The target is a DUF177 domain-containing protein from Chromatiales, and the sequence used may be just one domain of it. The site lies mostly on its beta strands.

Target sequence: MLTFPRTAQADPAEIESVFKEELAAMAPDELPLQRGMAHGSVADGERLSAMVIRADIDADHVRIRAGLFFSSVVAGCACHNDPTPMAEEAEYCEASFEIERPGGSTVVRLLD

Starting binder, a 113-residue nanobody: EVQLVESGGGVVQPGGSLRLSCVASRIDSALHPKAWYRQTPGNQRDWLATIDKDGNTEYADSVKGRFTVSRDNAKNTVYLQMNSLRPEDTALYYCRDPYEDYWGQGTLVTVSS

In silico complex, binder last:
């Protein structure tokens, strides 16, 4: 289901930038952001960005550890009488992306 | 193995400033991303900021605008400049190398009047 075909075929010198571009183009709900939140109640990946912490490349896989930066919405009091706008919080989690070469089939795992 | 050594902690009044340092013992770790965390007793470590090998930074909302991370690769050192300190910033501050998943021993910051 989840794929990174461009990253799977990128030259090693370009893998980090290609990964970040491919991740940024991905629909946010394809990522496990909801489980990675520390502060909010609903993950909002519309401004998702990533920092590549480490990339390990061999003939069969590209393995990327990335820091994921996204927002969450912190619902105020869960009272249906309270019109308070939801506040945003910055969220950070780390995940591993095990990307098969050359097709880009990917397993994502949240890191503690 | 790689070791990270934090320094610069101490006692400061509210509104004061401190600069923490994190020195990496190996040159290859000096080029890795670094992150700052803090911990109060009975709580998990809270992420504060991360700086990548190119100097790009991200901050937690609780410290954005008050704390600044920078690096000096020639000295194998990452800094955390903390301004406008508040009593709630009292904590043990850790430097982490998330590339190899190393932690320093921490340096204590106490903000009290």
């Amino acid at each position: 289901m989840l794929t990174f075909p461009r990253t799977a075929q990128a030259d090693p010198a370009e893998i980090e930038s290609v990964f970040k571009e491919e991740l940024a183009a991905m629909a946010p709900d394809e990522l496990p952001l909801q489980r990675g939140m520390a502060h909010g109640s609903v993950a909002d990946g519309e401004r998702l960005s990533a920092m590549v912490i480490r990339a390990d490349i061999d003939a069969d896989h590209v393995r990327i550890r990335a820091g994921l930066f996204f927002s969450s919405v912190v619902a105020g009091c869960a009272c249906h009488n309270d019109p308070t706008p939801m506040a945003e919080e910055a969220e950070y989690c780390e995940a591993s992306f095990e990307i098969e070469r050359p097709g880009g089939s990917t397993v994502v795992r949240l890191l503690d | 193995e790689v070791q990270l050594v934090e320094s610069g902690g101490g006692v400061v009044q509210p509104g004061g400033s401190l600069r923490l340092s994190c020195v990496a013992s190996r040159i290859d770790s000096a080029l890795h991303p670094k992150a700052w965390y803090r911990q109060t007793p009975g709580n998990q470590r809270d992420w504060l900021a991360t700086i990548d090998k190119d100097g790009n930074t991200e901050y937690a909302d609780s410290v954005k605008g008050r704390f600044t991370v920078s690096r000096d690769n020639a000295k194998n050192t990452v800094y955390l400049q903390m301004n406008s300190l508040r009593p709630e910033d009292t904590a043990l501050y850790y430097c982490r190398d998330p590339y190899e998943d190393y932690w320093g021993q921490g340096t204590l910051v106490t903000v009290s009047s």

Residues are numbered sequentially along each chain, not by an antibody scheme. All structures and binding effects described here were computed, and none was measured in a laboratory.

The target's site combines hydrophobic side chains (Met51, Ile53, Phe69, Tyr92) with charged ones (Arg54, Arg65, Glu89, Glu94 and, on a helix, Glu16). The nanobody met it with all three CDR loops and with framework residues Trp47 and Asp61. Each candidate was built from the running best, initially the starting design, and compared with it.

## Candidate 1

Tyr99Leu/Glu100Tyr changed neighbours in CDR3. Tyr99 had packed against target Ile53 and Arg54, with a backbone hydrogen bond to the latter, while Glu100 only grazed Arg54. Predicted affinity decreased sharply. The complex could not be modelled reliably, so the cause was uncertain, though losing the aromatic ring at 99 may have removed important packing.

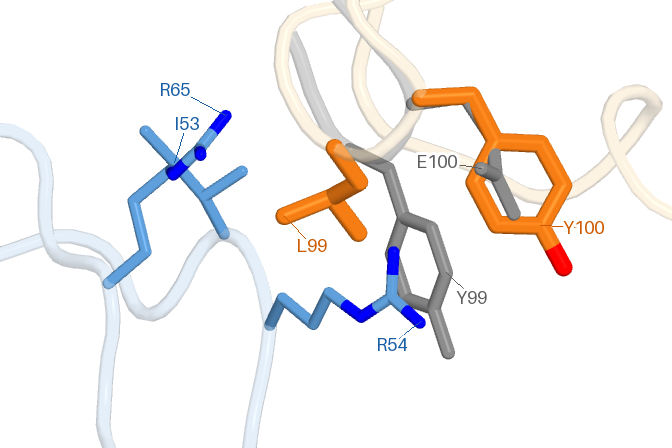
Tyr99Leu/Glu100Tyr overlaid on the earlier pose near target Ile53, Arg54 and Arg65, with old side chains gray, new ones orange and target residues blue. These views use one predicted model apiece and draw its polar contacts as dashes; a bond that most other predictions lack is treated as absent in the text.

## Candidate 2

In Pro98Ala/Tyr99Arg, the tyrosine was replaced along with a CDR3 proline that lay against target Ile53 and hydrogen-bonded through its backbone to target Arg65. This was expected to be a much weaker binder, and its placement was unresolved. Alanine may have loosened the loop, and arginine may have been repelled by target Arg54.

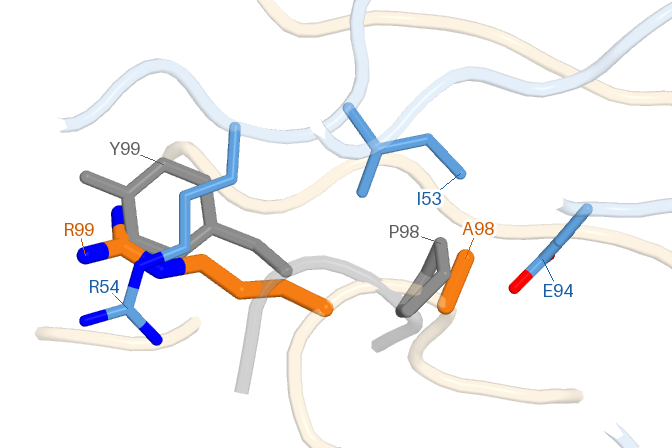
Pro98Ala/Tyr99Arg with target Ile53, Arg54 and Glu94.

## Candidate 3

Asp52Ile/Tyr99Gln altered CDR2, where Asp52 rested on target Met51, and the tyrosine lying over target Ile53 and Arg54. A large decrease in affinity was predicted, with no dependable binding geometry. Glutamine lacks tyrosine's broad, flat surface, but the isoleucine could also have been responsible.

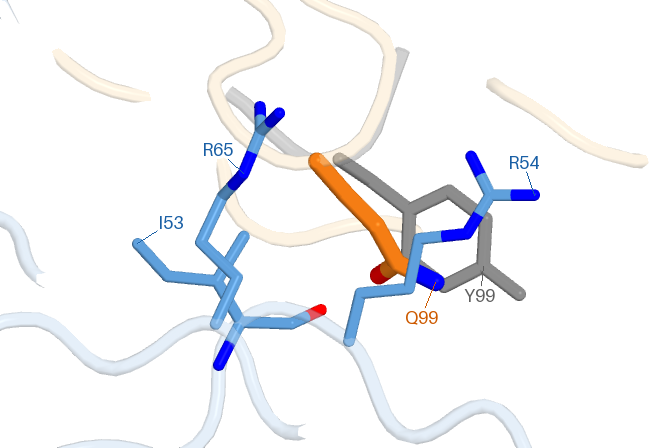
Tyr99Gln overlaid on the earlier pose beside target Ile53, Arg54 and Arg65.

## Candidate 4

Ile51Val/Arg96Lys trimmed a CDR2 residue that brushed target Met51 and replaced a CDR3 arginine that formed a salt bridge with target Glu94, close to the like charge of target Arg65. Although both substitutions were conservative, predicted affinity fell steeply and the orientation became uncertain. The shorter lysine may have reached Glu94 less well, or valine may have disturbed the support for CDR2.

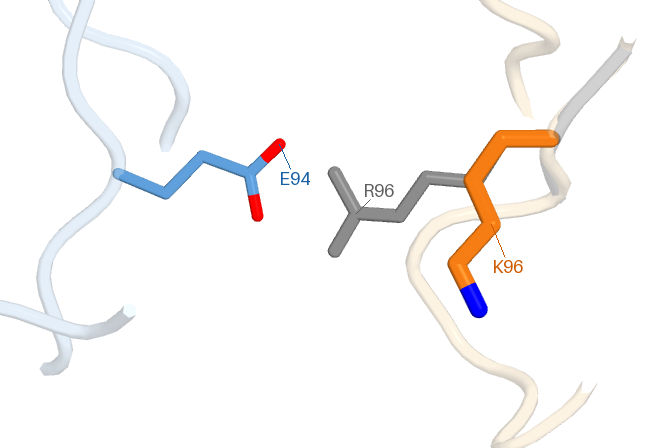
Arg96Lys overlaid on the earlier pose near target Glu94.

## Candidate 5

Thr57Ala/Glu58Met fell in CDR2, where Thr57 had no stable contact with the target and Glu58 packed against target Phe69. The candidate was expected to be a stronger binder and became the running best. Met58 stayed on Phe69, and Ala57 made no lasting contact. Methionine is a natural partner for an aromatic ring, but the unchanged contacts did not reveal which substitution helped.

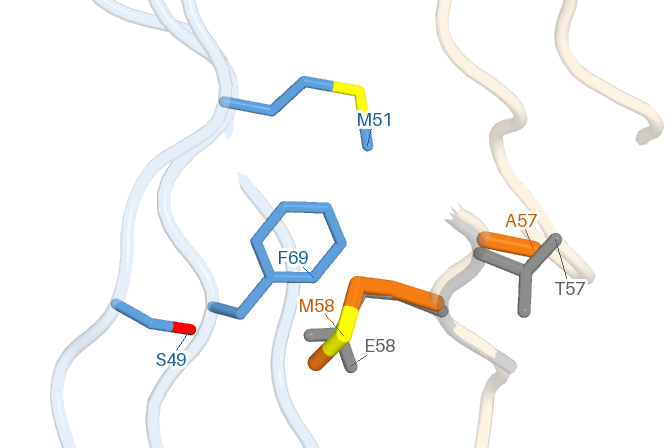
Thr57Ala/Glu58Met with target Ser49, Met51 and Phe69.

## Candidate 6

Pro98Trp/Tyr99Gln replaced both CDR3 residues covering target Ile53, whose backbones also bonded to target Arg65 and Arg54, respectively. Predicted affinity decreased greatly, and no trustworthy model of the complex emerged. Tryptophan may have been too bulky, although the tyrosine was lost at the same time.

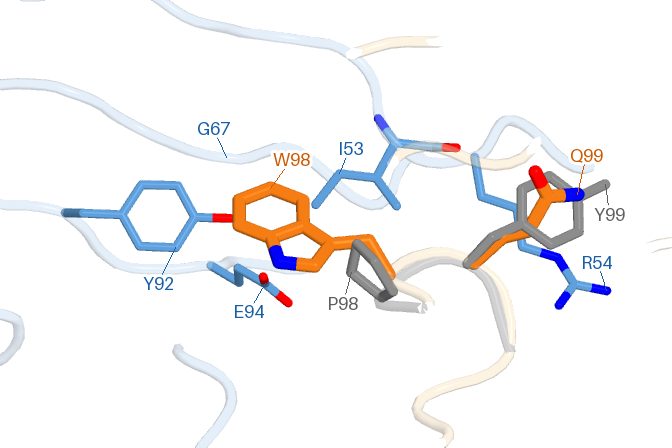
Pro98Trp/Tyr99Gln overlaid on the earlier pose among target Ile53, Arg54, Tyr92 and Glu94.

## Candidate 7

Asp52Leu/Asn56Val put hydrophobic side chains at two polar CDR2 positions. Asp52 had packed against target Met51, which Asn56 touched only lightly. The result was expected to bind far more weakly and could not be placed with confidence. Leucine would seem to suit methionine, so the original polar residues may have mattered for the loop's own shape.

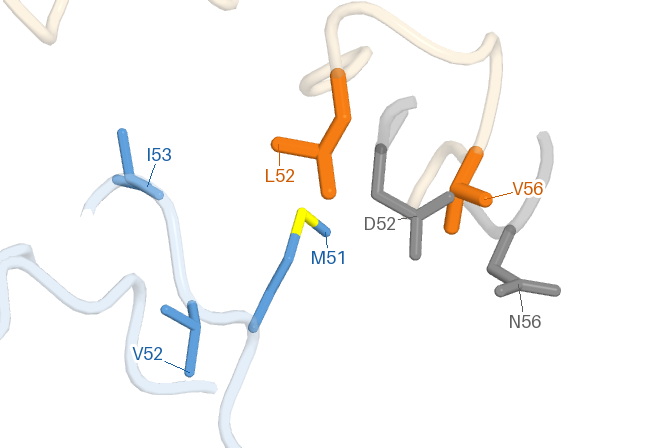
Asp52Leu/Asn56Val with target Met51, Val52 and Ile53.

## Candidate 8

Pro33Phe/Asn56Tyr introduced aromatic rings in CDR1, where Pro33 sat on target Ile53, and in CDR2, at the edge of target Met51. Predicted affinity decreased. Phe33 reached both Met51 and Ile53, while Tyr56 made no consistent contact. The binder's Thr50 moved from Met51 to target Phe69, suggesting that the added bulk rearranged the packing without improving it.

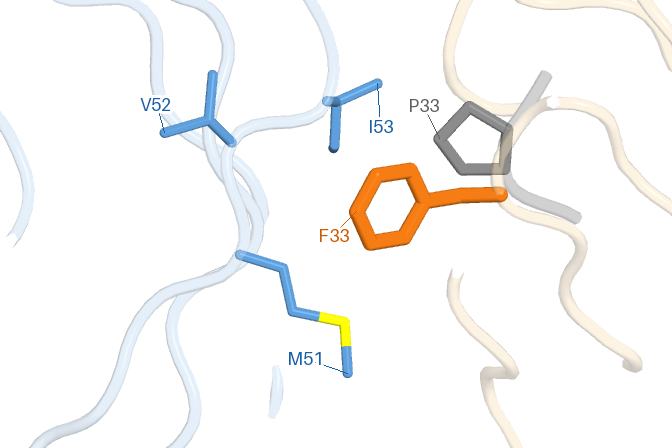
Pro33Phe beside target Met51, Val52 and Ile53.

## Candidate 9

Pro33Val/Pro98Leu exchanged the two prolines that packed against target Ile53, the second also bonding through its backbone to target Arg65. Predicted affinity increased, making this the running best.

Val33 and Leu98 preserved those contacts. Elsewhere, the binder's Thr50 added packing on target Phe69, Arg96 was no longer close to the like-charged Arg65, and Tyr99 left Ile53 while staying on target Arg54. The aliphatic pair may have fitted around Ile53 better and let the interface settle, though neither substitution was tested alone.

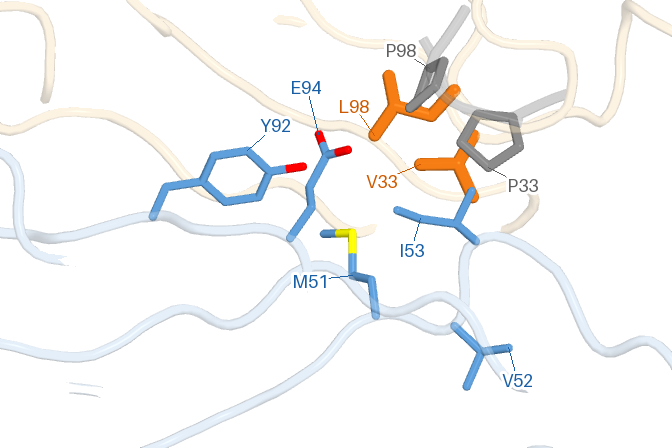
Pro33Val/Pro98Leu with target Met51, Ile53, Tyr92 and Glu94.

## Candidate 10

Tyr59His/Tyr99Thr replaced a CDR2 tyrosine that skimmed target Ala90 and the CDR3 tyrosine lying against target Arg54. A much weaker binder was expected. His59 still skimmed Ala90. Thr99 kept the backbone bond to Arg54 and added a hydrogen bond to the backbone of target Ile53, while the binder's Glu100 gained a salt bridge with Arg54. These polar gains apparently did not make up for the lost packing on Arg54, though His59 may also have carried a cost.

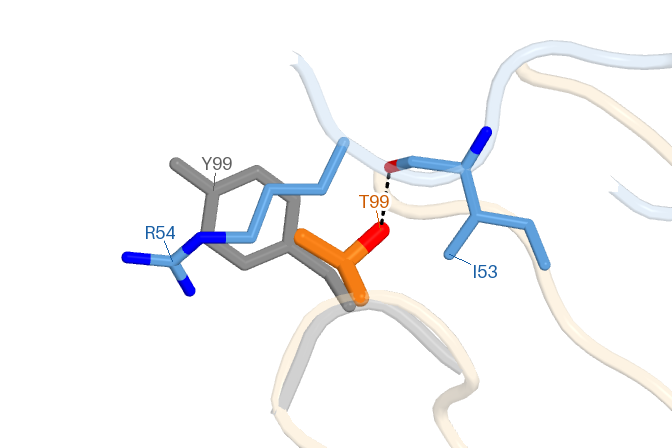
Tyr99Thr with target Ile53 and Arg54.

## Candidate 11

Val33Asp/Leu98Ile changed both aliphatic residues in contact with target Ile53. Predicted affinity dropped heavily, leaving no credible binding arrangement. A carboxylate against a hydrophobic side chain was a plausible cause, but isoleucine's branching next to the backbone could also have strained CDR3.

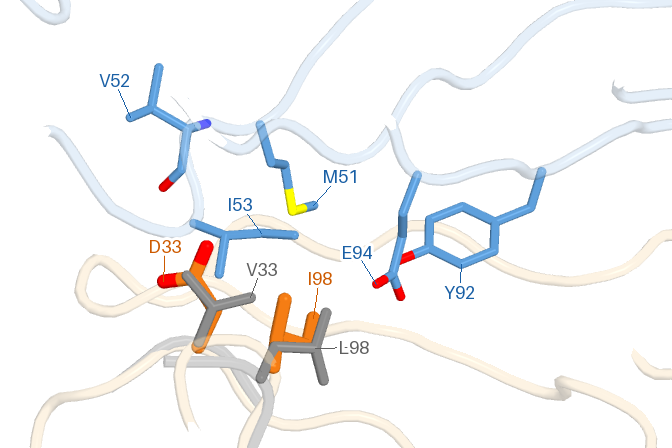
Val33Asp/Leu98Ile overlaid on the earlier pose near target Met51, Ile53, Tyr92 and Glu94.

## Candidate 12

Ala57Ile/Tyr99Leu enlarged a CDR2 residue with no regular target contact and replaced the ring on target Arg54. This candidate was expected to be a weaker binder. Ile57 just reached target Met51. Leu99 lost both the packing and the bond to Arg54, and its backbone bonded to target Arg65 instead. Hydrophobicity alone seemed insufficient at 99, perhaps because a flat ring lies better against arginine.

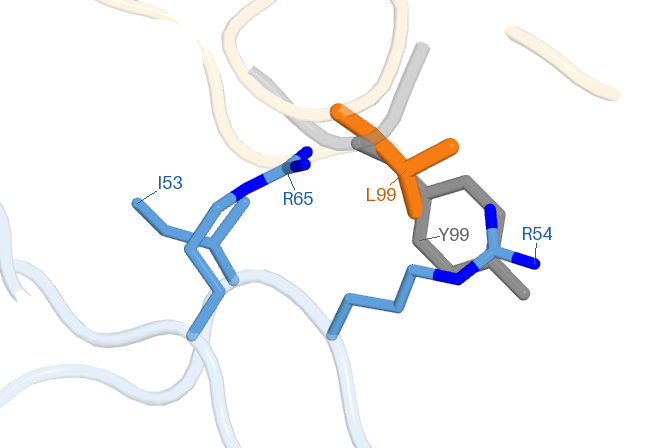
Tyr99Leu with target Ile53, Arg54 and Arg65.

## Candidate 13

Thr50Tyr/Leu98Tyr affected two central positions: Thr50 of CDR2 touched target Met51 and Phe69, and Leu98 covered target Ile53. The predicted decrease in affinity was large, and the binder's position was poorly defined. Either ring may have overfilled a space that a smaller side chain had fitted.

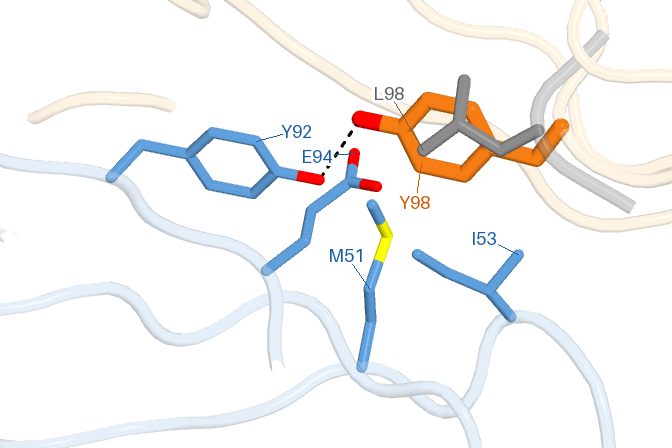
Leu98Tyr with target Met51, Ile53, Tyr92 and Glu94.

## Candidate 14

Lys53Ser/Met58Glu shortened a CDR2 lysine, by then only in marginal contact with target Glu16, and restored the original glutamate against target Phe69. Predicted affinity was essentially unchanged, and the running best was kept. Ser53 had no persistent contact, while Glu58 packed against Phe69 and target Met51. The lysine's charge pairing therefore appeared dispensable.

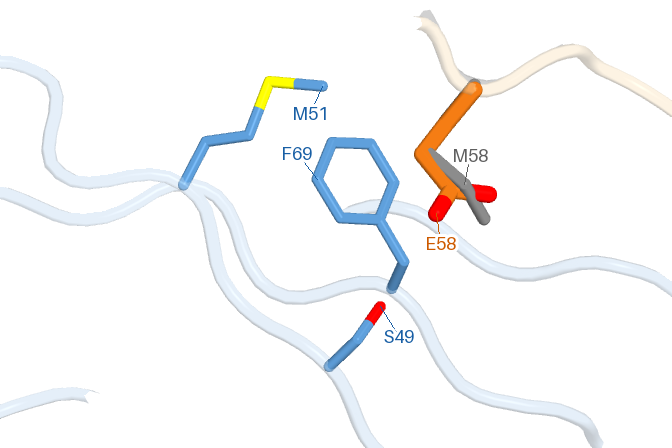
Met58Glu with target Ser49, Met51 and Phe69.

## Candidate 15

Met58Glu/Asp101Gly paired the same reversion over target Phe69 with removal of a CDR3 side chain that did not regularly touch the target. It was expected to bind about as well as the running best, which stayed in place. Glu58 again lay on Phe69, and Gly101 formed no steady contact. Glutamate's methylene groups may pack much as methionine's do, which cast doubt on Met58 as the source of the gain in candidate 5.

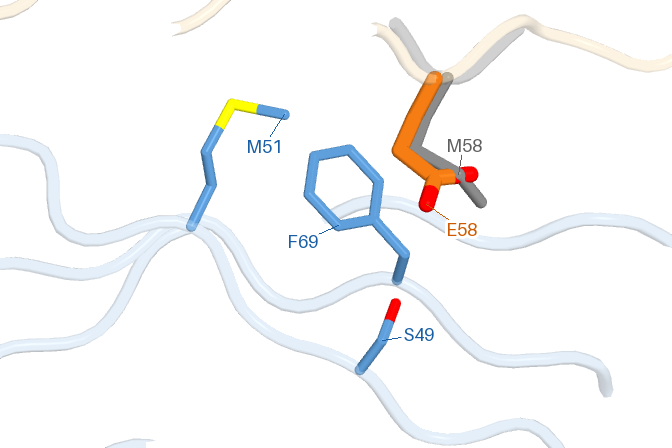
Met58Glu beside target Ser49, Met51 and Phe69.

## Candidate 16

Asp52Glu/Asn56Asp lengthened the CDR2 acid resting on target Met51 and added a charge at that methionine's periphery. Predicted affinity decreased. Glu52 kept its packing and gained a salt bridge with target Lys20, and Asp56 still grazed Met51, but the binder's Arg96 was again close to target Arg65. That repulsion, or two neighbouring acids in CDR2, may have outweighed the new bridge.

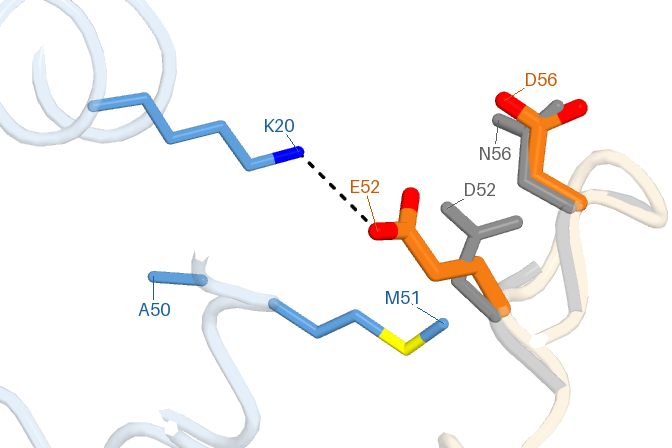
Asp52Glu/Asn56Asp with target Lys20, Ala50 and Met51.

## Candidate 17

Ala30Ser/Glu100Tyr changed one position in CDR1 and one in CDR3, neither in steady contact with the target. An increase in affinity was predicted, and the candidate became the running best. Neither new residue made a stable contact, so the contacts did not explain the gain; an effect on loop shape or overall charge was possible. Glu100Tyr had also appeared in candidate 1, pointing to Tyr99Leu as the likelier problem there, although the backgrounds differed.

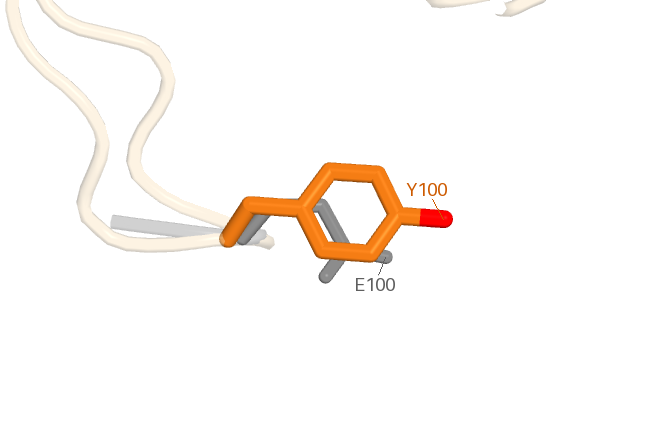
Glu100Tyr, with no target residue near enough to be drawn.

## The final design and what the target wants

Candidate 17 was the best overall, carrying Ala30Ser/Pro33Val/Thr57Ala/Glu58Met/Pro98Leu/Glu100Tyr. It was expected to be a much stronger binder than the starting design, though its modelled interface was only moderately confident.

Final sequence: EVQLVESGGGVVQPGGSLRLSCVASRIDSSLHVKAWYRQTPGNQRDWLATIDKDGNAMYADSVKGRFTVSRDNAKNTVYLQMNSLRPEDTALYYCRDLYYDYWGQGTLVTVSS

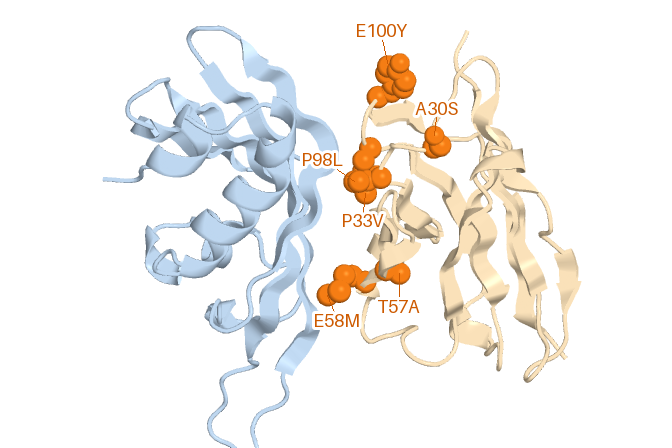
The final complex, with the target pale blue, the binder pale orange and side chains that differ from the start as orange spheres.

The predictions favored close-fitting cover of the target's hydrophobic strand surface. Binder Val33 and Leu98 worked as a pair at target Ile53, a compact Thr50 and either methionine or glutamate at 58 lay on target Met51 and Phe69, and Asp52 rested on Met51. Framework Trp47, on target Phe69 and Tyr92, and Asp61, bonded to the backbone of target Ala90, were never varied.

Around that patch, the predictions favored keeping binder Tyr99 against target Arg54, since every candidate that replaced it had lower predicted affinity. They also favored Arg96 paired with target Glu94 and clear of target Arg65. Binder Lys53 bridged to target Glu16 in the final model but appeared optional.

They disfavored candidates with aromatic bulk at binder positions 33, 50 or 98, an acid at 33, or replacements for Asp52, and extra polar contacts did not guarantee a gain. Because substitutions always came in pairs, each preference for a single position remains an inference.